Nanobody design against a probable response regulator from Gammaproteobacteria

The surface that the nanobody covers on this probable response regulator from Gammaproteobacteria is made of helices and their neighbouring loops. Leucine, valine and methionine side chains lie there among acidic and neutral polar ones.

Target sequence: MMSEHQELNILLVEDDDIDAKAVIRGFKKLKLVNPIVRASNGQEALDILLGNNSKVSITKPYIILLDINMPVMGGIEFLTLVREDPALKGAIIFVLTTSDVDADRVSAYQNNIAGYILKSNVGDGFKEVVSLVEKFSRLVILPK

Starting nanobody: EVQLVESGGGLVQAGGSLRLSCVASGIGANLNSMAWYRQPPGNERDWVATIFNDNTYYADSVKGRFTVSRDNAKNTLYLQMNSLEPEDTATYYCWDYRRRIWGQGTLVTVSS

This is the structural model for those sequences.
């Protein structure tokens, strides 16, 4: 065993291809090599987290970047299911969304998210959220 | 403690229908957050449908043909499968999200 470091893995739950690619490009532009696994809806994200997807997996430590407004299974339903699962309920989740609806924010925080970030507030190419994740991964000790 | 038992599988001709049942038993059993998956012979387990509270979600391959529902009085989750195709041949499993448990499975075979 030559090195004991672990890279922070990122589950990006985002149905909009433009936004998903923009986030991925933001990491690349800052030369961040964090593995990014993308899910296009809440159901796909759950299957990845639960090990119910045989082709795609994610390992700890990870964080989740979650859009609330998605087809198939929305972000609030996803959050509720994650928090009901004993192995997943401690997951660190940042909501990154266009929704400025108070009820959505209240519902998200009732499900113990780490932060609620409006896409309008993150700058060109999502640079502010990419910077946040970089600092988080460098400064924070995550649950295993 | 909570157990899931599927039933209702069998042999059916293409174009036919079947209704699968998943009975949940045990203390604390409820059906708020449940799903159906299927495993075709020699293949990986695939998601079919989810019921979460009063909302239902379906894989594209079954949308419009399959309906998930529940009867809380009987602690039973249902999967109504219509217009069955040979590609629907699989062992079908119910899944409880909250408890992370699988049922034993029920085999559905659709002949052409």
């Amino acid at each position: 065993m030559m090195s004991e470091h672990q890279e922070l893995n990122i589950l990006l739950v985002e149905d909009d291809d433009i936004d998903a690619k923009a986030v991925i490009r933001g990491f690349k532009k800052l030369k961040l090599v964090n593995p990014i696994v993308r899910a296009s809806n809440g159901q796909e994200a759950l299957d990845i987290l639960l090990g119910n997807n045989s082709k795609v997996s994610i390992t700890k430590p990870y964080i989740i970047l979650l859009d609330i407004n998605m087809p198939v299974m929305g972000g609030i339903e996803f959050l509720t299911l994650v928090r009901e699962d004993p192995a997943l309920k401690g997951a660190i989740i940042f909501v990154l969304t266009t929704s400025d609806v108070d009820a959505d924010r209240v519902s998200a925080y009732q499900n113990n998210i780490a932060g609620y970030i409006l896409k309008s507030n993150v700058g060109d190419g999502f640079k502010e959220v990419v910077s946040l994740v970089e600092k988080f991964s460098r400064l924070v000790i995550l649950p295993k | 403690e909570v157990q899931l038992v599927e039933s209702g599988g069998g042999l059916v001709q293409a174009g036919g229908s079947l209704r699968l049942s998943c009975v949940a038993s045990g203390i604390g059993a409820n059906l708020n957050s449940m799903a159906w998956y299927r495993q075709p012979p020699g293949n990986e387990r695939d998601w079919v449908a989810t019921i979460f509270n009063d909302n239902t979600y379906y894989a594209d391959s079954v949308k419009g043909r399959f309906t998930v529902s529940r009867d809380n009085a009987k602690n039973t989750l249902y999967l109504q499968m219509n217009s069955l195709e040979p590609e629907d041949t699989a062992t079908y499993y119910c899944w409880d999200y909250r408890r992370r448990i699988w049922g034993q499975g029920t085999l559905v075979t659709v002949s052409s």

All structures and outcomes here are computed, so each verdict on binding is a prediction from a modelled interface, not a measurement. Numbering runs sequentially along each chain and follows no antibody scheme.

In the starting binder, S33 in CDR1 hydrogen-bonds to target E84. In CDR2, T50 hydrogen-bonds to target Q43, and Y57 lies against target V72 and M73. In CDR3, Y97 also bonds to target Q43, and R98 rests on target E84. Framework residues Y37, E44, W47 and W102 together cover target Q43, D47, N52, S54 and V72. Each mutant is built from the best design so far, called the reference, and compared with it.

The first mutant combines F52V in CDR2 with R100H in CDR3. F52 lies across target E77, T80 and L81, and R100 forms a salt bridge with target D85. The modelled interface improves, and both substitutions enter the reference. V52 touches only target L81, while H100 rests against target D85 and hydrogen-bonds to it. Shorter side chains may let the surfaces settle together, though neither substitution can be credited alone.

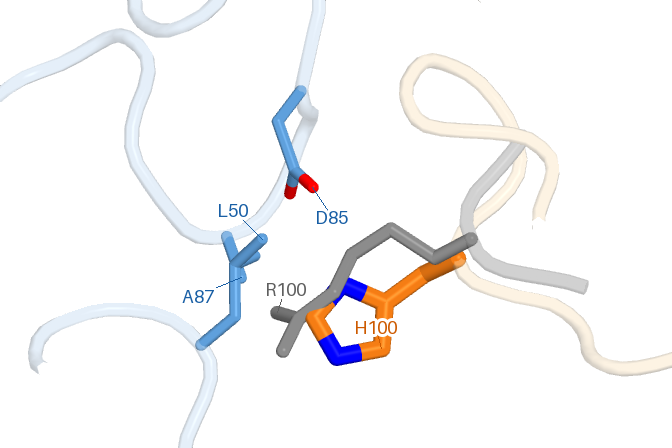
R100H beside target L50, D85 and A87, with the old side chain in gray, the new one in orange and target residues in blue. Throughout, dashed lines are the polar contacts of just the one model drawn; a bond that most other predictions lack is treated as absent in the text.

Next come T50K and Y57G in CDR2, with W95F in CDR3. T50 bonds to target Q43 and touches M73, Y57 now lies on target M73 and E77, and W95 meets target L50. The modelled interface deteriorates. The mutant cannot be placed reliably, so its contacts are unknown. Lysine may be too long for the threonine's site, and glycine removes a whole aromatic surface, but these effects cannot be separated from that of W95F.

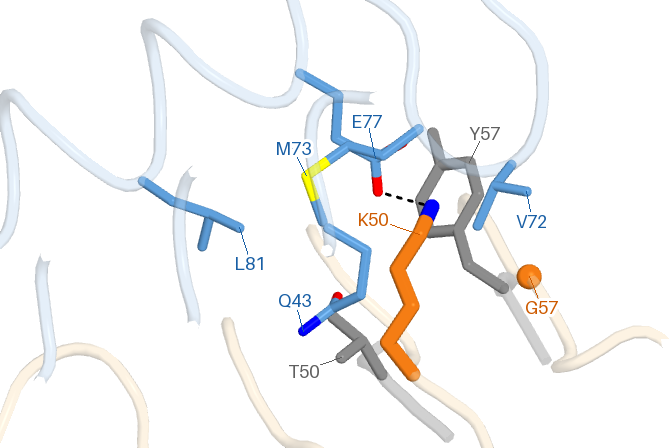
T50K and Y57G with target Q43, V72, M73, E77 and L81.

S33D alone replaces the CDR1 serine that hydrogen-bonds to target E84. The result is a sharp deterioration of the modelled interface, with no dependable binding mode. A likely cause is repulsion between the new carboxylate and the target glutamate.

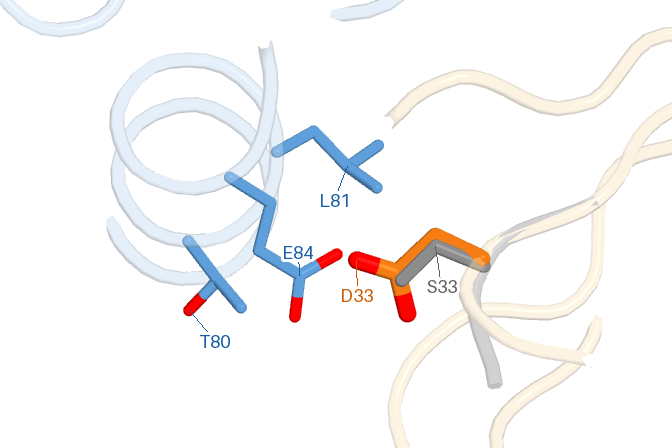
S33D, laid onto the reference pose, near target T80, L81 and E84.

Another mutant carries N53G, Y97N and H100R. N53 in CDR2 has no steady partner, Y97 bonds to target Q43 while lying on L50 and L81, and H100 engages target D85. Here the modelled interface deteriorates greatly, and no clear placement emerges. Arginine at 100 is accommodated in the starting design, so suspicion falls more on the loss of the tyrosine.

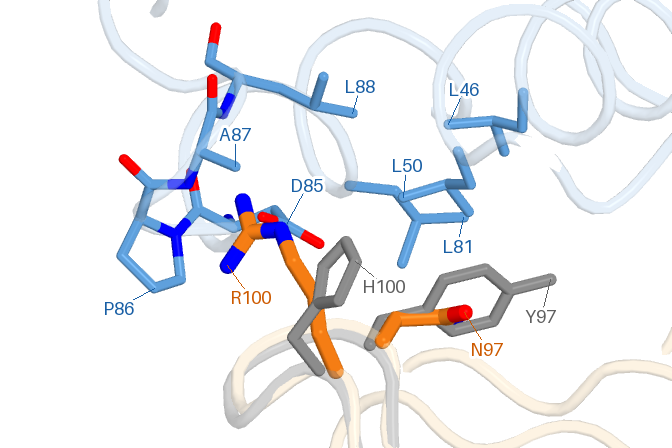
Y97N and H100R, laid onto the reference pose, with target residues including L50, L81 and D85.

N53G and Y97N are then tried with H100 retained, changing the uncontacted asparagine and the tyrosine that spans target Q43, L50 and L81. Again the modelled interface deteriorates greatly and the pose is uncertain, so the loss does not require H100R. Asparagine at 97 probably lacks the reach and nonpolar area of tyrosine, although glycine at 53 could also loosen CDR2.

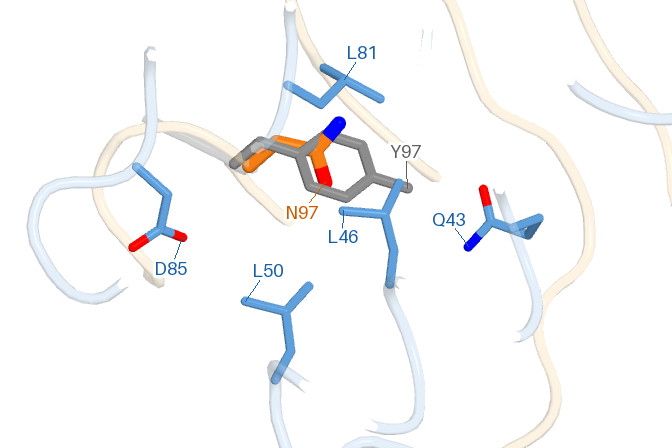
Y97N, laid onto the reference pose, among target Q43, L46, L50, L81 and D85.

V52F and H100W put larger rings in place of the valine on target L81 and the histidine on target D85. The modelled interface deteriorates severely, leaving no trustworthy contacts to inspect. Since phenylalanine at 52 fits in the starting design, crowding by the tryptophan, or by the two rings together, is a plausible cause.

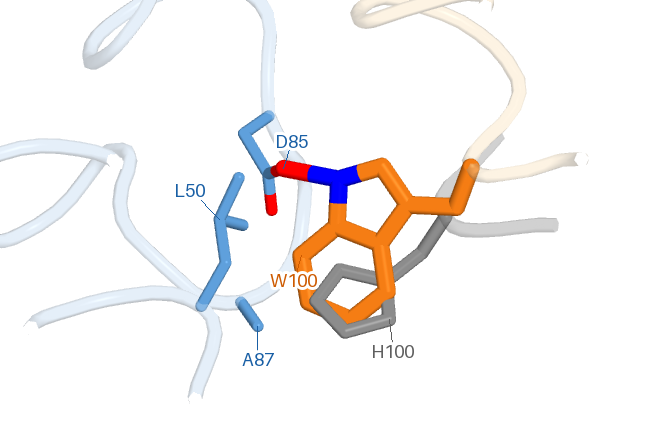
H100W beside target L50, D85 and A87.

S33L, Y97R and H100V replace three hydrogen-bonding residues, whose partners are target E84, Q43 and D85 respectively. A large deterioration of the modelled interface follows, and the binder's position is unresolved. The chemistry looks mismatched at each site, with nonpolar groups offered to two acids and a charge offered to the leucines under Y97. Any of the three could be responsible.

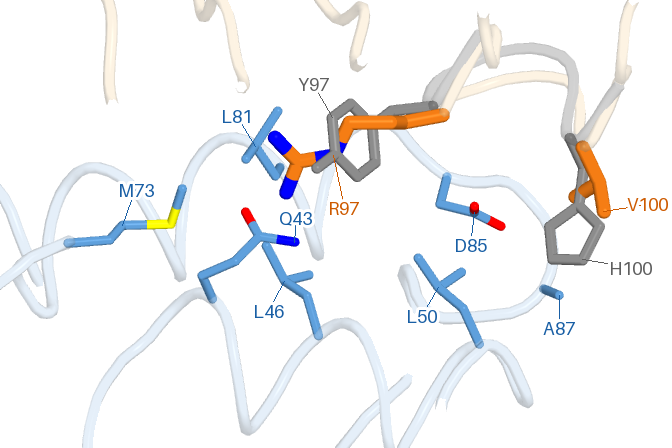
Y97R and H100V, laid onto the reference pose, with target residues including Q43, L50, L81 and D85.

Y57W changes only the CDR2 tyrosine lying on target M73 and E77. The modelled interface improves, and this mutant becomes the reference. W57 keeps both contacts, extends over target V72 and hydrogen-bonds to its backbone. Elsewhere, binder H100 gains a contact with target L50. The broader indole, with its NH donor, appears to suit a loop that offers both nonpolar side chains and accessible backbone.

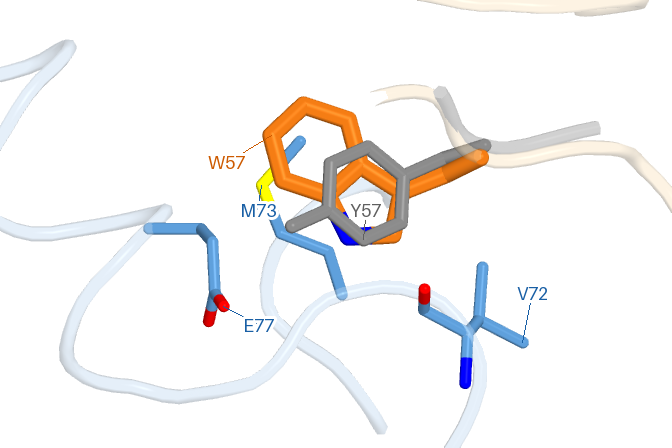
Y57W with target V72, M73 and E77.

On this background, S33N and Y97N put amides in place of the serine bonded to target E84 and the tyrosine on target Q43, L50 and L81. The modelled interface deteriorates steeply, and no convincing pose is found. Y97N now accompanies a large loss without N53G, which strengthens the case for tyrosine, though S33N may contribute.

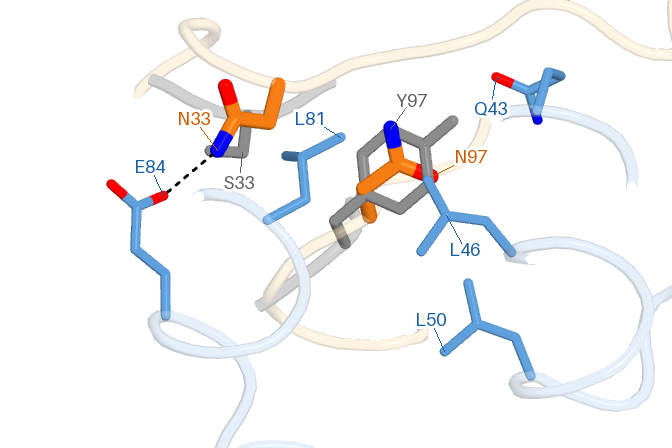
Y97N and S33N with target Q43, L46, L50, L81 and E84.

S33T, V52T and W57F come together. In the reference, S33 bonds to target E84, V52 touches target L81, and W57 covers target V72, M73 and E77. The modelled interface improves greatly, and all three are carried forward. Both threonines rest on target L81, and F57 lies on target M73 and E77. The hydrogen bonds to target E84 and the V72 backbone disappear, as do a bond from binder Y37 to target Q43 and the contact of binder Y97 with target L81. The contacts therefore do not explain the gain. Threonine, with a methyl and a hydroxyl, may suit a leucine flanked by glutamates, but no substitution is isolated.

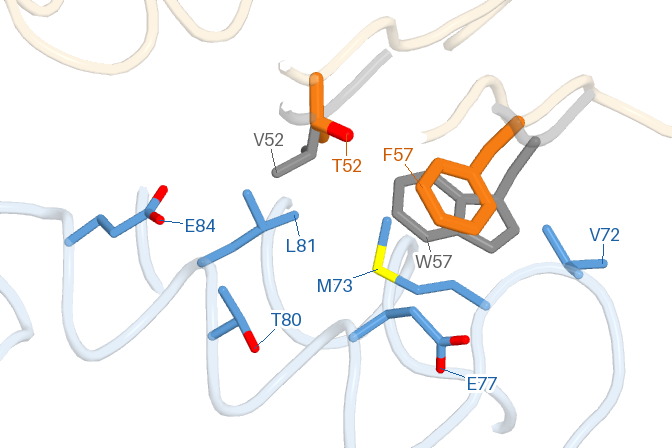
W57F and V52T with target V72, M73, E77, T80, L81 and E84.

T52V and F57Y return earlier residues to the sites now touching target L81 and target M73 and E77. The modelled interface deteriorates heavily, and the binder has no well-defined placement. Each substitution only removes or adds a hydroxyl function, and V52 and Y57 coexist in an earlier reference that has serine at 33. The effects of positions 33, 52 and 57 therefore seem to depend on one another, and T33 alone is unlikely to account for the preceding gain.

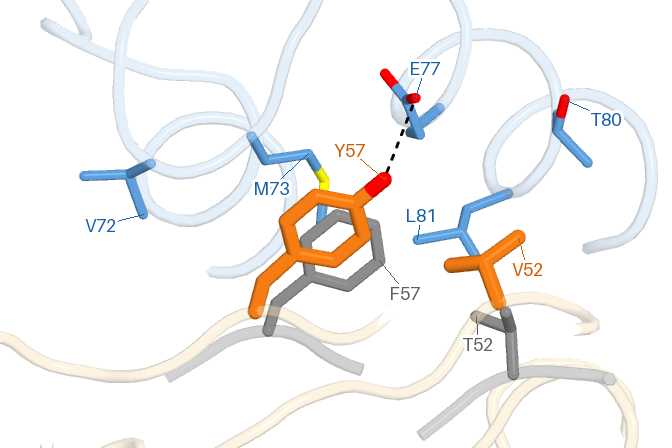
F57Y and T52V with target V72, M73, E77, T80 and L81.

The next mutant has T52L, Y58D and Y97L. T52 sits on target L81, Y58 in CDR2 only grazes target V72, and Y97 bonds to target Q43 and lies on L50. There is a large deterioration in the modelled interface, and no reliable pose. Leucine at 97 stays hydrophobic but cannot make the tyrosine's hydrogen bond. That may matter, as may the lost hydroxyl at 52 or the added negative charge near an acidic surface.

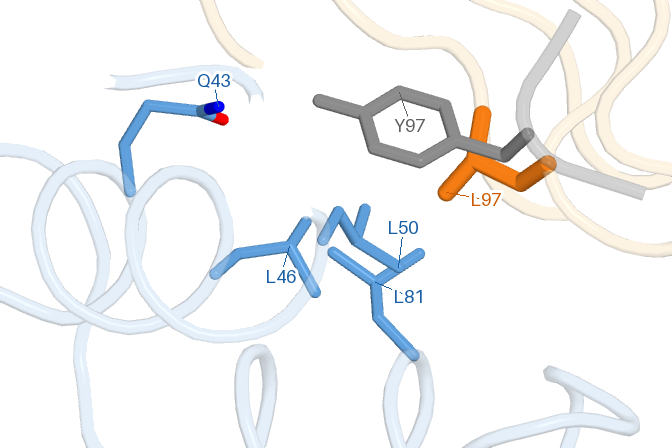
Y97L among target Q43, L46, L50 and L81.

R98I alters a single CDR3 residue that, in the reference, just brushes target P86. The modelled interface deteriorates drastically, and the mutant's placement is in doubt. So slight a contact does not explain the result. Arginine may complement the charge of target E84 and D85 from a distance, or the branched isoleucine may disturb the loop next to Y97.

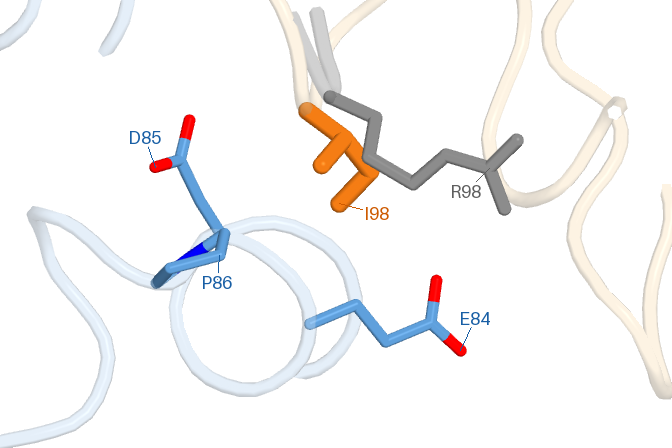
R98I near target E84, D85 and P86.

W95F and Y97V reduce the size of two CDR3 side chains. W95 now lies against target N52, and Y97 engages target Q43 and L50. With this pair the modelled interface deteriorates greatly, and its contacts cannot be assigned. Valine has neither the reach nor the hydroxyl of tyrosine, in keeping with the other losses involving position 97. W95F also appears in an earlier unfavourable mutant, however, and may share the blame.

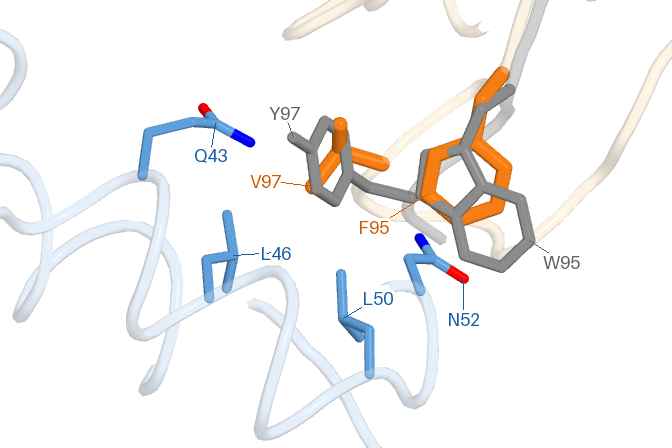
Y97V and W95F with target Q43, L46, L50 and N52.

F57G alone replaces the CDR2 ring lying on target M73 and E77. The modelled interface deteriorates sharply, and the binder shifts. G57 scarcely reaches target V72. Binder T33 gains a hydrogen bond to target E77, T52 moves from target L81 to E77, and Y97 picks up target L46, while both T50 and Y97 lose their bonds to target Q43. The ring at 57 thus appears to hold the wider interface in register.

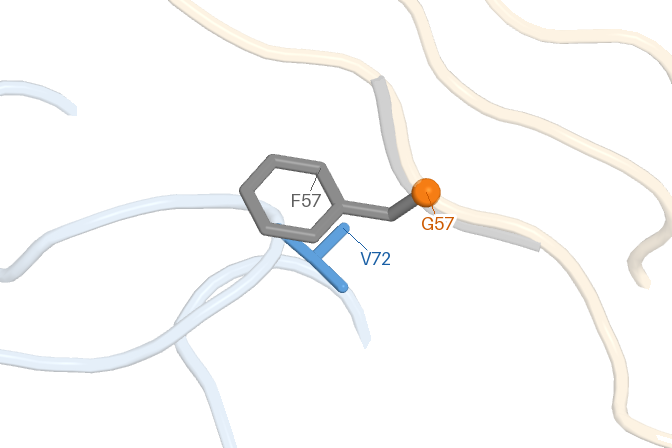
F57G near target V72, with the reference binder laid onto the new pose.

The best design overall is the reference formed by S33T, V52T and W57F. It differs from the starting nanobody by S33T, F52T, Y57F and R100H. Its modelled interface is greatly improved over the start, although the prediction is only moderately confident.

Final nanobody: EVQLVESGGGLVQAGGSLRLSCVASGIGANLNTMAWYRQPPGNERDWVATITNDNTFYADSVKGRFTVSRDNAKNTLYLQMNSLEPEDTATYYCWDYRRHIWGQGTLVTVSS

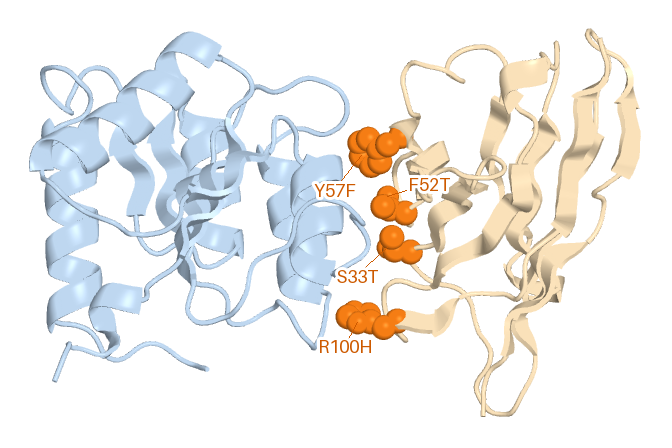
The whole final complex, with the target in pale blue, the binder in pale orange and side chains that differ from the start as orange spheres.

The predictions favor a binder that covers this target's nonpolar side chains while offering hydrogen bonds to the polar ones around them. Position 57 calls for an aromatic ring over target M73 and E77. Tryptophan does better than tyrosine in a direct comparison, and phenylalanine serves in the best design. There it accompanies compact threonines at 33 and 52 against target L81, and the three are best kept as a set. Binder T50 and Y97 supply hydrogen bonds to target Q43, with Y97 also covering target L50, and H100 spans target L50 and D85. Around them, binder Y37, E44, W47, W95 and W102 extend the interface over target D47, N52, S54, K55 and V72, though of these only W95 is ever varied.

The clearest things to avoid, each predicted from a single substitution, are aspartate at 33, glycine at 57 and isoleucine in place of R98. Every mutant lacking Y97 also fares far worse, although each carries other changes. The evidence against lysine at 50, leucine at 52 and tryptophan or valine at 100 is weaker, since each appears in only one combination.